The target is a type II toxin-antitoxin system RelE/ParE family toxin from a Candidatus Woesearchaeota archaeon, possibly a single domain of it.

Target sequence, whose residues carry no prefix: MFSLELSSHAIRFLNKADKALAKRIMERIKRLTENPYPSEMVRIENRKEKVYRIRVGDYRVLYTVDLPIIYILDIDKRESIYHK

Starting antibody Fv, with heavy (H:) and light (L:) chains each numbered sequentially: VH: EVQLVQSGAEVKKPGESLKISCKGSGYTSTYYLIGWVRQMPGKGLEWMGIIMLAGSEKRYSPSFQGQVTISADKSISTAYLQWSSLKASDTAMYYCARFGYNNPSLEFWGQGTLVTVSS VL: DIVMTQSPDSLAVSLGERATINCKSSQSLYRSVSGKNYLAWYQQKPGQPPKLLIYWASTRASGVPDRFSGSGSGTDFTLTISSLQAEDVAVYYCQQLVSPTITFGQGTKVEIK

Modelled complex:
């Protein structure tokens, strides 16, 4: 099992999220500790660092893998285009 | 039951190559993390590096980068530690270890492989 | 690299008495999101591989007798053997996992006085 480390941004997001959302995101993040490269994972292009993304509903989780540690860099809602 | 079985003791001369093995059993196929630990005679434990068998991704401790090769064959659940040219200072006990299921600690250990390098 | 320093280097304790081993890290091992200290203790008896005793600073591994306990937080940790038994003669190591390069303490040898 990988060790898990969360950024201060990810921690603040989880603390502000409603309980059900925070639980769902944490369950998906925990599965990364068993398999850091799930089939739905996407590597973020145009970076020298290997940054990966998974999605949980309308949210994305960005992370890196630096064996044996998984670093959760950010959790945010997917951007939407505003007409205003 | 998780078991790690290492290859037998080796007696070698300086300049010879060597590849030792660590075969795992007793667990289902997942992303296994196997680490290697050196213990020189009468000394403490030294972390050498780690490999994830499923992806063959690996990371060396800085003091061992370029000194050894860590590799794996996931089809037979086996990790390897390899030297291209042994030195007398490579004389040591070598352990493989696997991380626990529910904690990031070295819960499972092989029996060790004693490597003796002498003229 | 995080430096792990154990004290003492060796310790002689009478059978049935308490043995106390200290481990200090050069950086905090506490992580607030998990609420865990990423510190493990290992026992190595002569001629044997190391055996995990304690993880997350204070959680006993399966099959470890309850006379072994871990405590501490941040940078200062303690392994306690409440009533030393003959089979507890070993070298004990602490180990951190908050950095990608795992490091061990130098070891503490425990002997019967």
């Amino acid at each position: 099992m990988f060790s898990l480390e969360l950024s201060s941004h990810a921690i603040r997001f989880l603390n502000k999220a409603d309980k059900a959302l925070a639980k769902r995101i944490m369950e998906r993040i925990k599965r990364l500790t068993e398999n850091p490269y799930p089939s739905e994972m996407v590597r973020i292009e145009n970076r020298k660092e290997k940054v990966y993304r998974i999605r949980v509903g309308d949210y994305r989780v960005l992370y890196t893998v630096d064996l044996p540690i998984i670093y959760i860099l950010d959790i945010d809602k997917r951007e939407s285009i505003y007409h205003k | 039951e998780v078991q790690l079985v290492q290859s037998g003791a080796e007696v070698k001369k300086p300049g010879e190559s060597l590849k030792i093995s660590c075969k795992g059993s007793g667990y289902t196929s997942t992303y296994y993390l196997i680490g290697w630990v050196r213990q020189m005679p009468g000394k403490g434990l030294e972390w050498m590096g780690i490999i994830m068998l499923a992806g063959s991704e690996k990371r060396y401790s800085p003091s061992f980068q370029g000194q050894v090769t860590i590799s794996a064959d996931k089809s037979i659940s086996t990790a390897y530690l390899q030297w291209s040219s042994l030195k007398a200072s490579d004389t040591a006990m070598y352990y493989c270890a696997r991380f626990g299921y529910n904690n990031p600690s070295l819960e499972f250990w092989g029996q060790g492989t004693l490597v003796t390098v002498s003229s | 690299d995080i430096v792990m320093t154990q004290s003492p280097d060796s310790l002689a304790v009478s059978l049935g008495e308490r043995a106390t081993i200290n481990c200090k890290s050069s950086q905090s091992l506490y992580r607030s999101v998990s609420g865990k200290n990423y510190l493990a203790w290992y026992q190595q008896k002569p001629g044997q591989p190391p055996k995990l005793l304690i993880y997350w600073a204070s959680t006993r591994a399966s099959g470890v007798p309850d006379r072994f306990s871990g405590s501490g937080s941040g940078t200062d940790f303690t392994l306690t053997i409440s009533s030393l038994q003959a089979e507890d003669v070993a070298v004990y190591y602490c180990q951190q996992l908050v950095s990608p390069t795992i490091t061990f303490g130098q070891g503490t040898k425990v002997e019967i006085k």

All structures and binding effects here are computed estimates that only experiments could confirm.

## Trial 1: Beside Leu67 and Pro68

In the starting design, our first working design, H:Arg59 forms a salt bridge with the target's Asp66 and leans on Leu67, while L:Leu97 rests against Pro68. Could you say whether H:R59L + L:L97Q is favourable for binding?

No, it is predicted to be unfavourable, and the variant finds no reliable pose. Leucine cannot pair with an acid, and glutamine brings a polar group to a nonpolar contact. Either could be responsible.

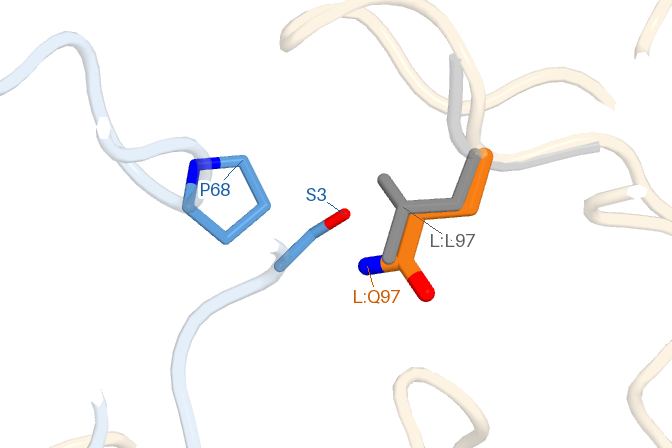
L:L97Q near target Ser3 and Pro68, laid onto the earlier pose, with the old side chain gray, the new one orange and target residues blue. The close-ups each come from a single predicted structure, whose polar contacts are dashed; some don't hold up in repeat predictions, and the text doesn't count them.

## Trial 2: The first two heavy loops

H:Tyr31 lies against the target's Glu34 and Asn35, and H:Arg59 pairs with Asp66. Is H:Y31E + H:R59Y a poorer binder than the working design?

Yes, it is predicted to be poorer, and its placement is uncertain. Glutamate near Glu34 may be repelled, and tyrosine cannot replace the salt bridge.

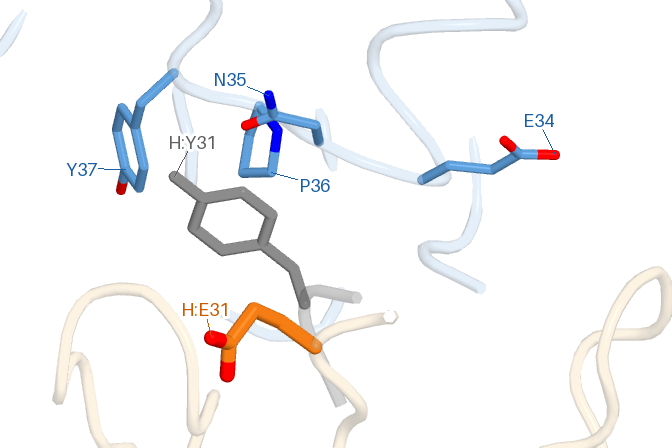
H:Y31E, laid onto the earlier pose, beside target Glu34, Asn35, Pro36 and Tyr37.

## Trial 3: Two branched side chains

H:Ile50 covers the target's Leu67 and Pro68, and L:Val98 grazes Ile69 and Tyr71. Would you rate H:I50T + L:V98Q positive, negative or null for affinity?

Negative, most likely, in the prediction. No dependable complex emerges. Both changes add polarity opposite greasy target residues, a plausible cost that cannot be pinned on either alone.

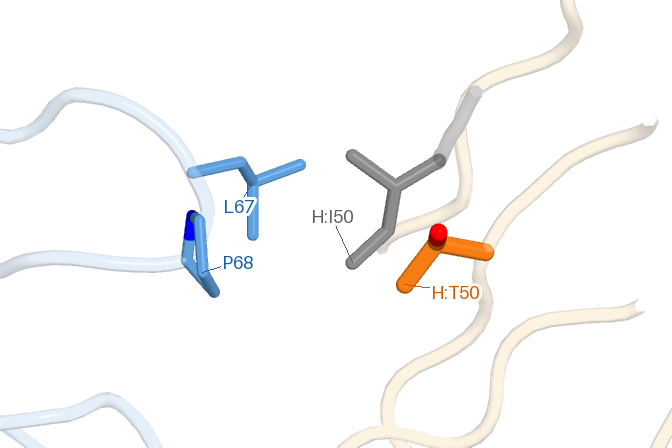
H:I50T beside target Leu67 and Pro68.

## Trial 4: Two tyrosines and an isoleucine

H:Tyr31 meets the target's Glu34 and Asn35, H:Ile50 meets Leu67 and Pro68, and L:Tyr38 brushes Ser3 and Leu4. Is H:Y31H + H:I50Q + L:Y38L favourable?

It is predicted to be neutral, neither helpful nor harmful. The pose shifts. H:His31 keeps the old contacts and hydrogen-bonds to the Glu34 backbone, H:Gln50 only skims Leu67, and L:Leu38 reaches Ile69. Elsewhere, H:Asn103 gains a backbone hydrogen bond to Ser3, while some packing on Tyr37 and Leu6 disappears. Gains and losses seem to cancel, so the working design stays.

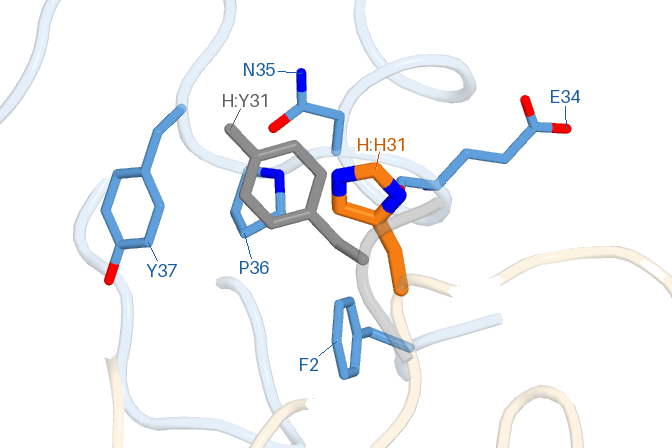
H:Y31H among target Phe2, Glu34, Asn35, Pro36 and Tyr37.

## Trial 5: A leucine and a proline

H:Leu33 sits against the target's Phe2, and L:Pro100 against Asp66 and Ile69. Does H:L33R + L:P100A bind more poorly than the working design?

Yes, by prediction, and it has no trustworthy pose. Arginine would push a charge into nonpolar surroundings, while alanine may loosen a loop that proline holds in shape.

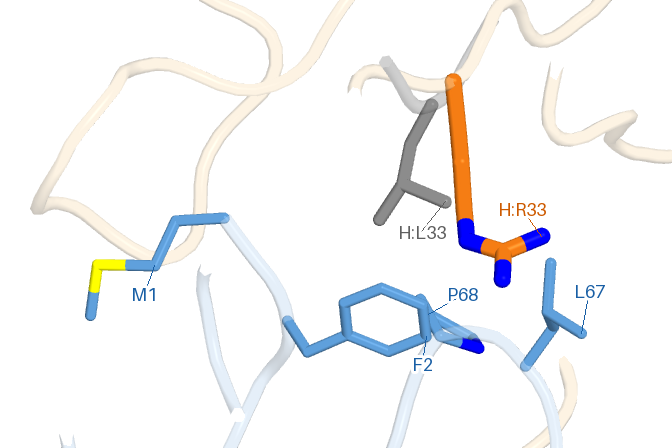
H:L33R, laid onto the earlier pose, near target Met1, Phe2, Leu67 and Pro68.

## Trial 6: Two serines and a tyrosine

H:Ser29 and L:Ser34 make no lasting contact, and L:Tyr38 lightly touches the target's Ser3 and Leu4. Is H:S29N + L:S34N + L:Y38D positive, negative or null for affinity?

Most likely positive, as computed, and all three changes enter the working design. L:Asp38 hydrogen-bonds to Ser3, and L:Arg31 adds hydrogen bonds to Ser3 and the Leu4 backbone. H:Asn29 just reaches Glu34, L:Asn34 stays out of contact, and H:Glu57 loses its packing on Tyr37. The new polar network along the target's first strand may explain the gain, though no change is tested alone.

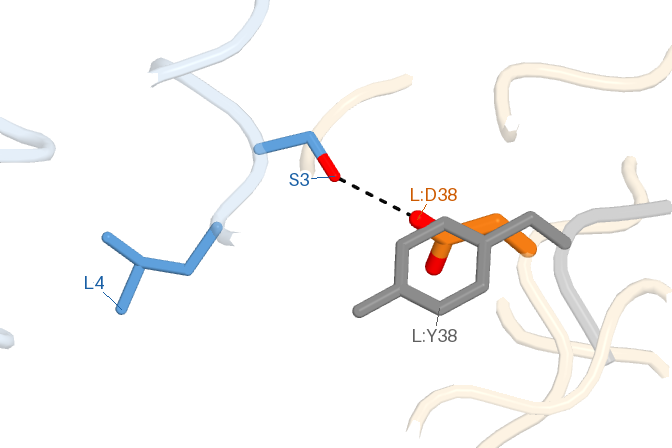
L:Y38D beside target Ser3 and Leu4.

## Trial 7: Facing Tyr37

H:Met52 now touches the target's Tyr37 and Leu67, while H:Gly55 has no steady partner. Could you say whether H:M52L + H:G55R is favourable?

Yes, it is predicted to be favourable, and both changes are carried forward. H:Leu52 keeps those contacts and also reaches Phe2, and H:Arg55 lies against Tyr37. Branched leucine may fit this hydrophobic patch more snugly, and arginine's long side chain can cover an aromatic ring that glycine leaves bare.

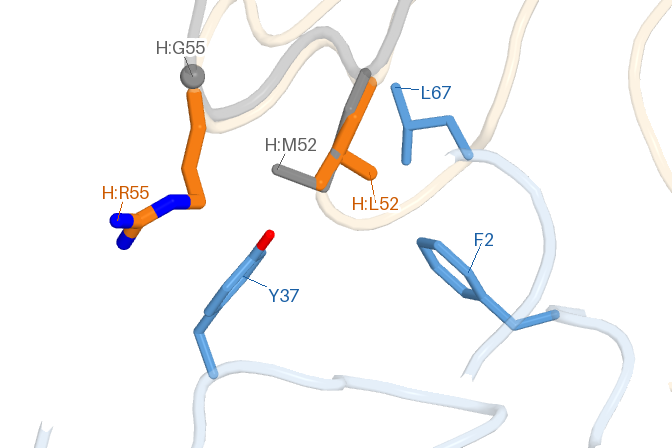
H:M52L + H:G55R with target Phe2, Tyr37 and Leu67.

## Trial 8: Across the light chain

L:Arg31 forms a salt bridge with the target's Glu5 and, like L:Asp38, hydrogen-bonds to Ser3. L:Pro100 touches Asp66 and Ile69. Is L:R31M + L:D38L + L:P100I a poorer binder than the working design?

Yes, it is expected to be poorer. L:Met31 still touches Glu5 but cannot pair with its charge, both hydrogen bonds to Ser3 vanish, and L:Ile100 keeps only Asp66. Hydrophobic side chains seem a poor trade opposite these polar residues, although losing the proline may also matter.

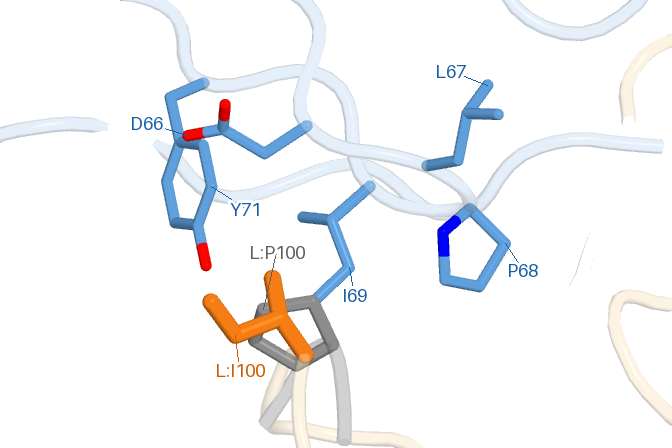
L:P100I near target Asp66, Leu67, Pro68, Ile69 and Tyr71.

## Trial 9: Three separate loops

H:Leu52 contacts the target's Phe2, Tyr37 and Leu67, H:Asn103 grazes Met1, and L:Val33 nestles against Leu4 and Leu6. How would you rate H:L52N + H:N103Y + L:V33I for affinity?

Strongly negative, most likely, with no convincing pose predicted. Polar asparagine in the hydrophobic patch is a natural suspect, but the two enlarged side chains could also crowd the interface.

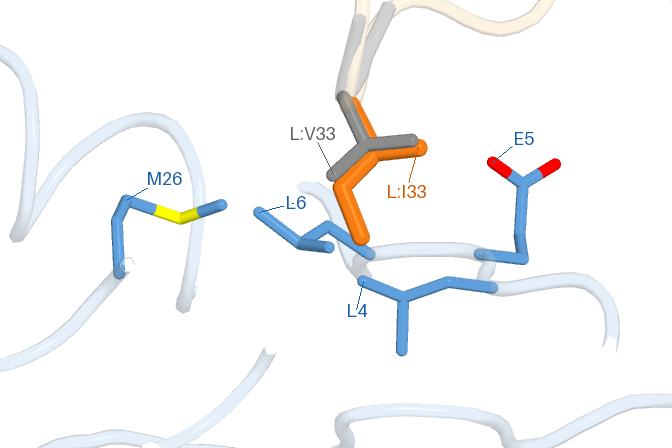
L:V33I, laid onto the earlier pose, near target Leu4, Glu5, Leu6 and Met26.

## Trial 10: At the margins

H:Lys58 makes only slight contact with the target's Leu67, as does L:Ser99 with Ile69. Is H:K58M + L:S99L favourable for binding?

No, it is computed to be unfavourable. L:Leu99 packs against Ile69 and Tyr71 and H:Met58 still skims Leu67, though H:Glu57 loses its own contact with Leu67. These shifts do not clearly explain the decline, and they show that added hydrophobic contact need not bring a gain.

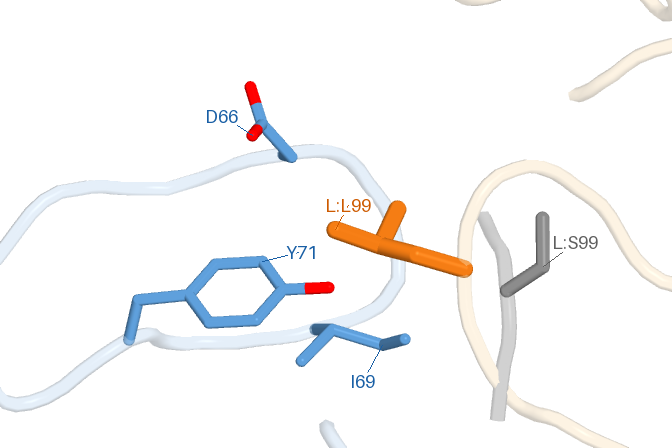
L:S99L beside target Asp66, Ile69 and Tyr71.

## Trial 11: Two heavy-chain rings

H:Tyr31 rests on the target's Asn35, and H:Phe99 on Pro68. Does H:Y31D + H:F99Y bind more poorly than the working design?

Yes, the prediction is for poorer binding. H:Asp31 hardly reaches Asn35, while H:Tyr99 stays on Pro68. The light chain's contacts also shift, including loss of the hydrogen bond from L:Asp38 to Ser3. As in trial 2, an acid near Glu34 may be unwelcome, though the added hydroxyl could contribute.

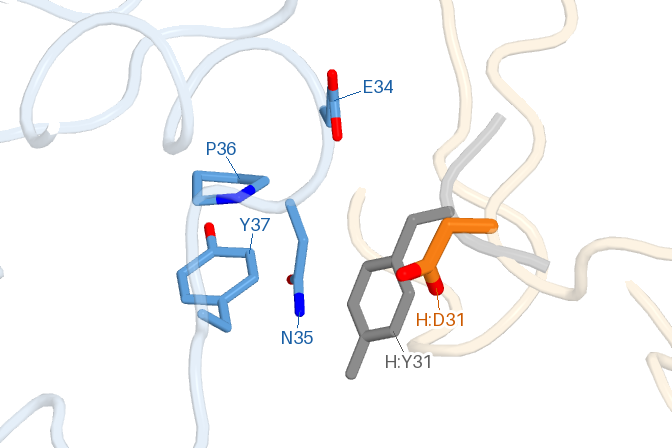
H:Y31D beside target Glu34, Asn35, Pro36 and Tyr37.

## Trial 12: Moving aromatics around

H:Leu52 sits among the target's Phe2, Tyr37 and Leu67, L:Arg31 engages Ser3 and Glu5, and L:Trp56 lies against Met1. Would you call H:L52F + L:R31Y + L:W56G positive, negative or null?

Most likely strongly negative for predicted affinity, and the binder cannot be placed with confidence. Phenylalanine may be too bulky for the patch, tyrosine gives up the salt bridge, and glycine uncovers Met1. Their shares cannot be separated.

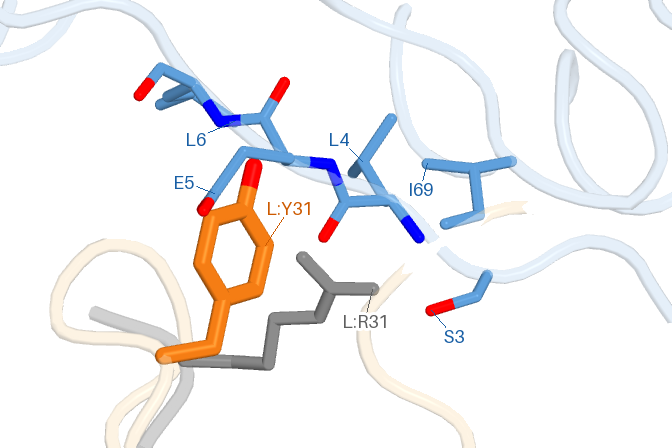
L:R31Y, laid onto the earlier pose, near target Ser3, Leu4, Glu5, Leu6 and Ile69.

## Trial 13: An arginine and an asparagine

H:Arg59 still pairs with the target's Asp66 and touches Leu67, while H:Asn103 only brushes Met1. Could you say whether H:R59L + H:N103S is favourable?

No, it is predicted to be very unfavourable, and no reliable pose forms. Because H:Asn103 makes so little contact, the missing salt bridge is the likelier cause, although the asparagine could help shape its loop.

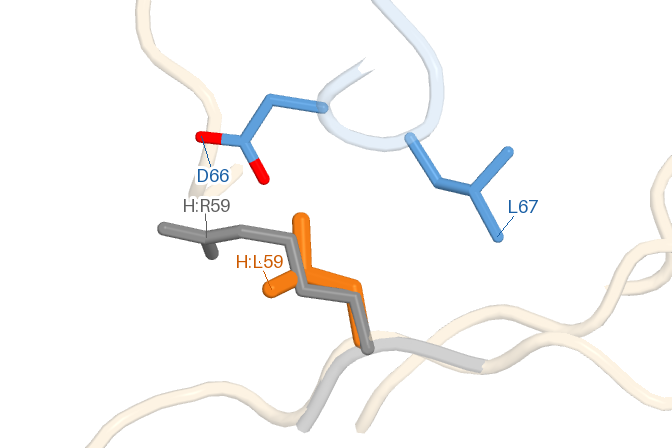
H:R59L, laid onto the earlier pose, beside target Asp66 and Leu67.

## Trial 14: Neighbours in the third light loop

L:Leu97 touches the target's Ser3 and Pro68, and L:Val98 skims Ile69 and Tyr71. Is L:L97F + L:V98F a poorer binder than the working design?

No, it is predicted to be a better one, and it becomes the working design. Yet L:Phe97 only grazes Ser3 and Ile69, L:Phe98 only grazes Glu5 and Ile69, and the hydrogen bonds from L:Arg31 and L:Asp38 to Ser3 disappear. The contacts do not explain this gain. Perhaps the added bulk steadies the loop.

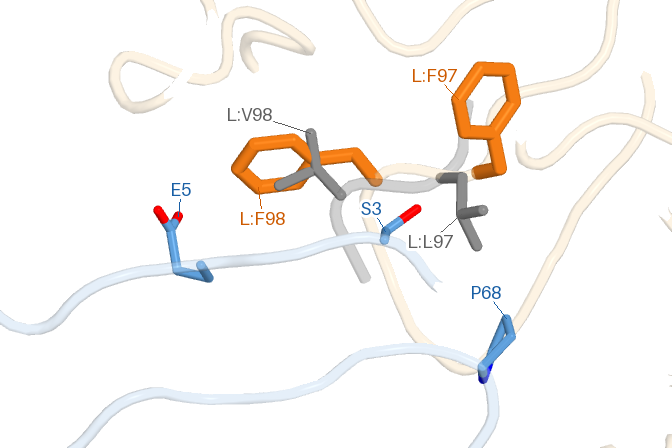
L:L97F + L:V98F near target Ser3, Glu5 and Pro68.

## Trial 15: A pair of tyrosines

H:Arg59 holds the target's Asp66 and leans on Leu67, and L:Phe97 lightly meets Ser3 and Ile69. How would you rate H:R59Y + L:F97Y for affinity?

Strongly negative, most likely, as modelled, with the pose left uncertain. Every variant lacking H:Arg59 has lost a dependable pose, which points to the salt bridge. Each also carries another change, however, and here the new hydroxyl at L:97 may add to the cost.

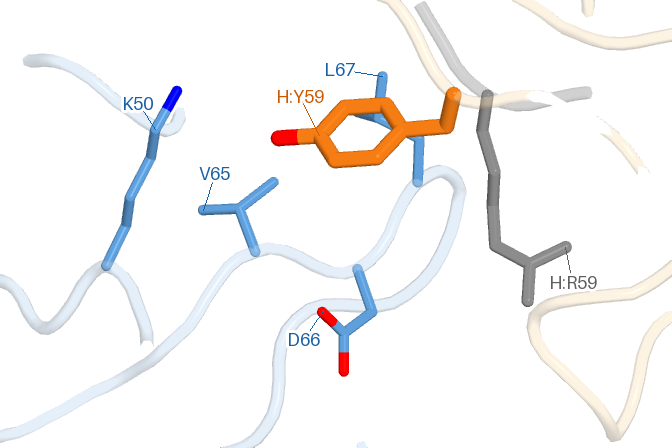
H:R59Y near target Lys50, Val65, Asp66 and Leu67.

## Trial 16: The third loop of each chain

H:Phe99 rests on the target's Pro68, H:Tyr101 brushes Met1, and L:Phe98 brushes Glu5 and Ile69. Is H:F99G + H:Y101K + L:F98I favourable?

No, it is expected to be highly unfavourable. H:Gly99 has no steady contact, and H:Lys101 and L:Ile98 remain marginal. H:Ile50 also loses Pro68 and H:Leu52 loses Leu67, and new hydrogen bonds from H:Arg59 and L:Arg31 to the target's backbone fail to compensate. Removing three rings probably loosens the packing around this nonpolar loop.

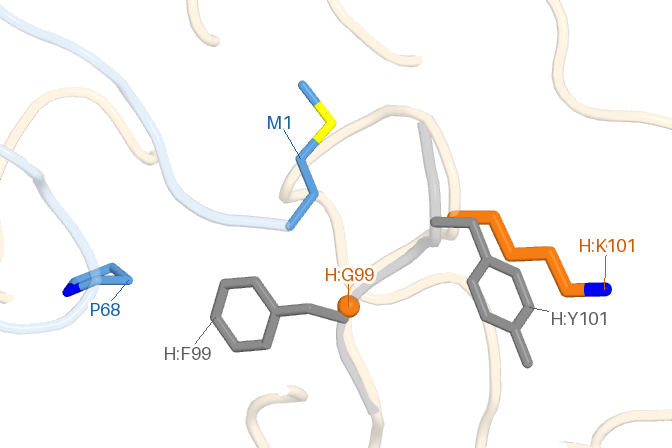
H:F99G + H:Y101K beside target Met1 and Pro68.

## Trial 17: Two starting residues revisited

H:Arg55 lies on the target's Tyr37, and L:Phe98 skims Glu5 and Ile69. Does H:R55G + L:F98V bind more poorly than the working design?

Yes, far more poorly, by prediction. H:Gly55 no longer holds Tyr37, and L:Val98 retains just a light touch on Ile69. H:Pro104 regains contact with Ser3, to little apparent benefit. At least one of the two larger side chains evidently matters, but this trial cannot say which.

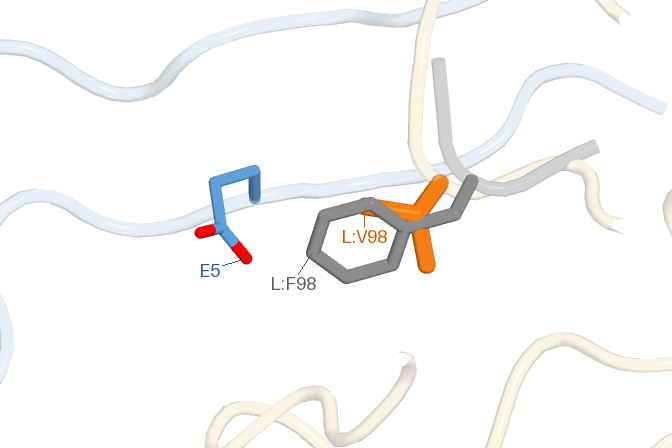
L:F98V near target Glu5.

## Trial 18: Changing side-chain sizes

H:Tyr31 now contacts the target's Asn35 and Tyr37, H:Lys58 grazes Leu67, and L:Phe97 grazes Ser3 and Ile69. Is H:Y31W + H:K58T + L:F97L positive, negative or null for affinity?

Null, most likely, in the computation, so the working design stays. Each new residue keeps its predecessor's contacts, and L:Ile102 gains one with Pro68. Leucine appears adequate at L:97, which hints that L:Phe98 supplies more of the gain in trial 14, unless effects cancel here.

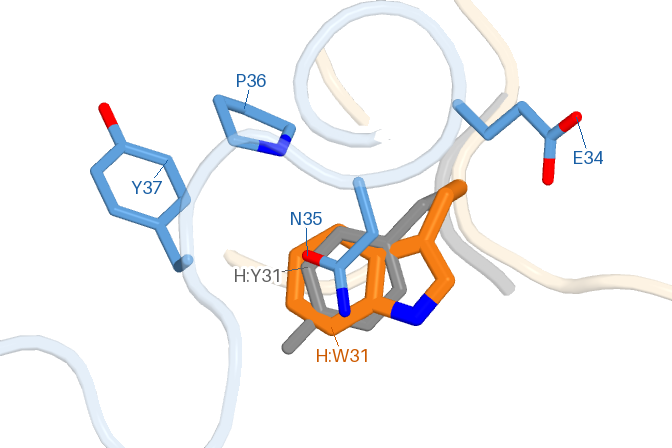
H:Y31W beside target Glu34, Asn35, Pro36 and Tyr37.

## What the target asks of a binder

The best design comes from trial 14 and carries H:S29N + H:M52L + H:G55R + L:S34N + L:Y38D + L:L97F + L:V98F. It is predicted to bind far better than the start, with a confidently modelled interface.

Final sequence: VH: EVQLVQSGAEVKKPGESLKISCKGSGYTNTYYLIGWVRQMPGKGLEWMGIILLARSEKRYSPSFQGQVTISADKSISTAYLQWSSLKASDTAMYYCARFGYNNPSLEFWGQGTLVTVSS VL: DIVMTQSPDSLAVSLGERATINCKSSQSLYRSVNGKNDLAWYQQKPGQPPKLLIYWASTRASGVPDRFSGSGSGTDFTLTISSLQAEDVAVYYCQQFFSPTITFGQGTKVEIK

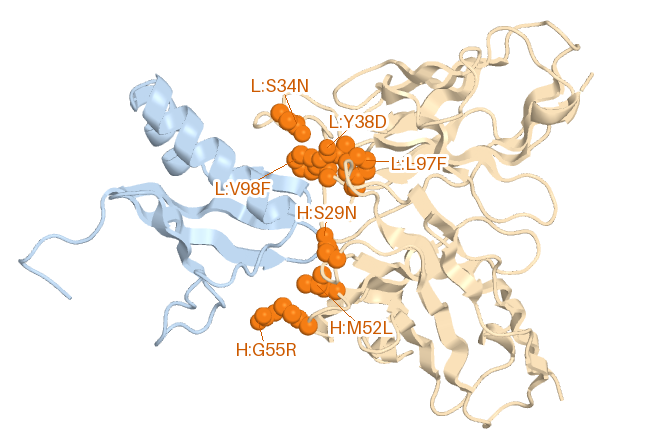
The final complex, with the target pale blue, the binder pale orange and side chains that differ from the start as orange spheres.

The predictions favor a hydrophobic centre flanked by charge pairs, though the changes come in groups and each position's role is inferred. H:Leu33, H:Ile50, H:Leu52 and H:Phe99 cover the target's Phe2, Tyr37, Leu67 and Pro68. On either side, H:Arg59 pairs with Asp66 and L:Arg31 with Glu5, and every variant replacing either arginine fares worse.

Around that centre, the predictions favor a ring at H:31, the long H:Arg55 over the target's Tyr37, phenylalanine at L:98, and leucine or phenylalanine at L:97. H:Glu57 hydrogen-bonds to Tyr37, and H:Gly100 to the Met1 backbone. L:Trp56 covers Met1, L:Val33 meets Leu4 and Leu6, and L:Pro100 meets Asp66 and Ile69. The hydrogen bonds to Ser3 appear dispensable.

The predictions argue against acids at H:31, against replacing L:Pro100, and against asparagine or phenylalanine at H:52. Polar or much smaller residues in the centre also tend to fare badly, although glutamine at H:50 is tolerated in one shifted pose. Extra hydrophobic contact at the margins is no guarantee of a predicted gain.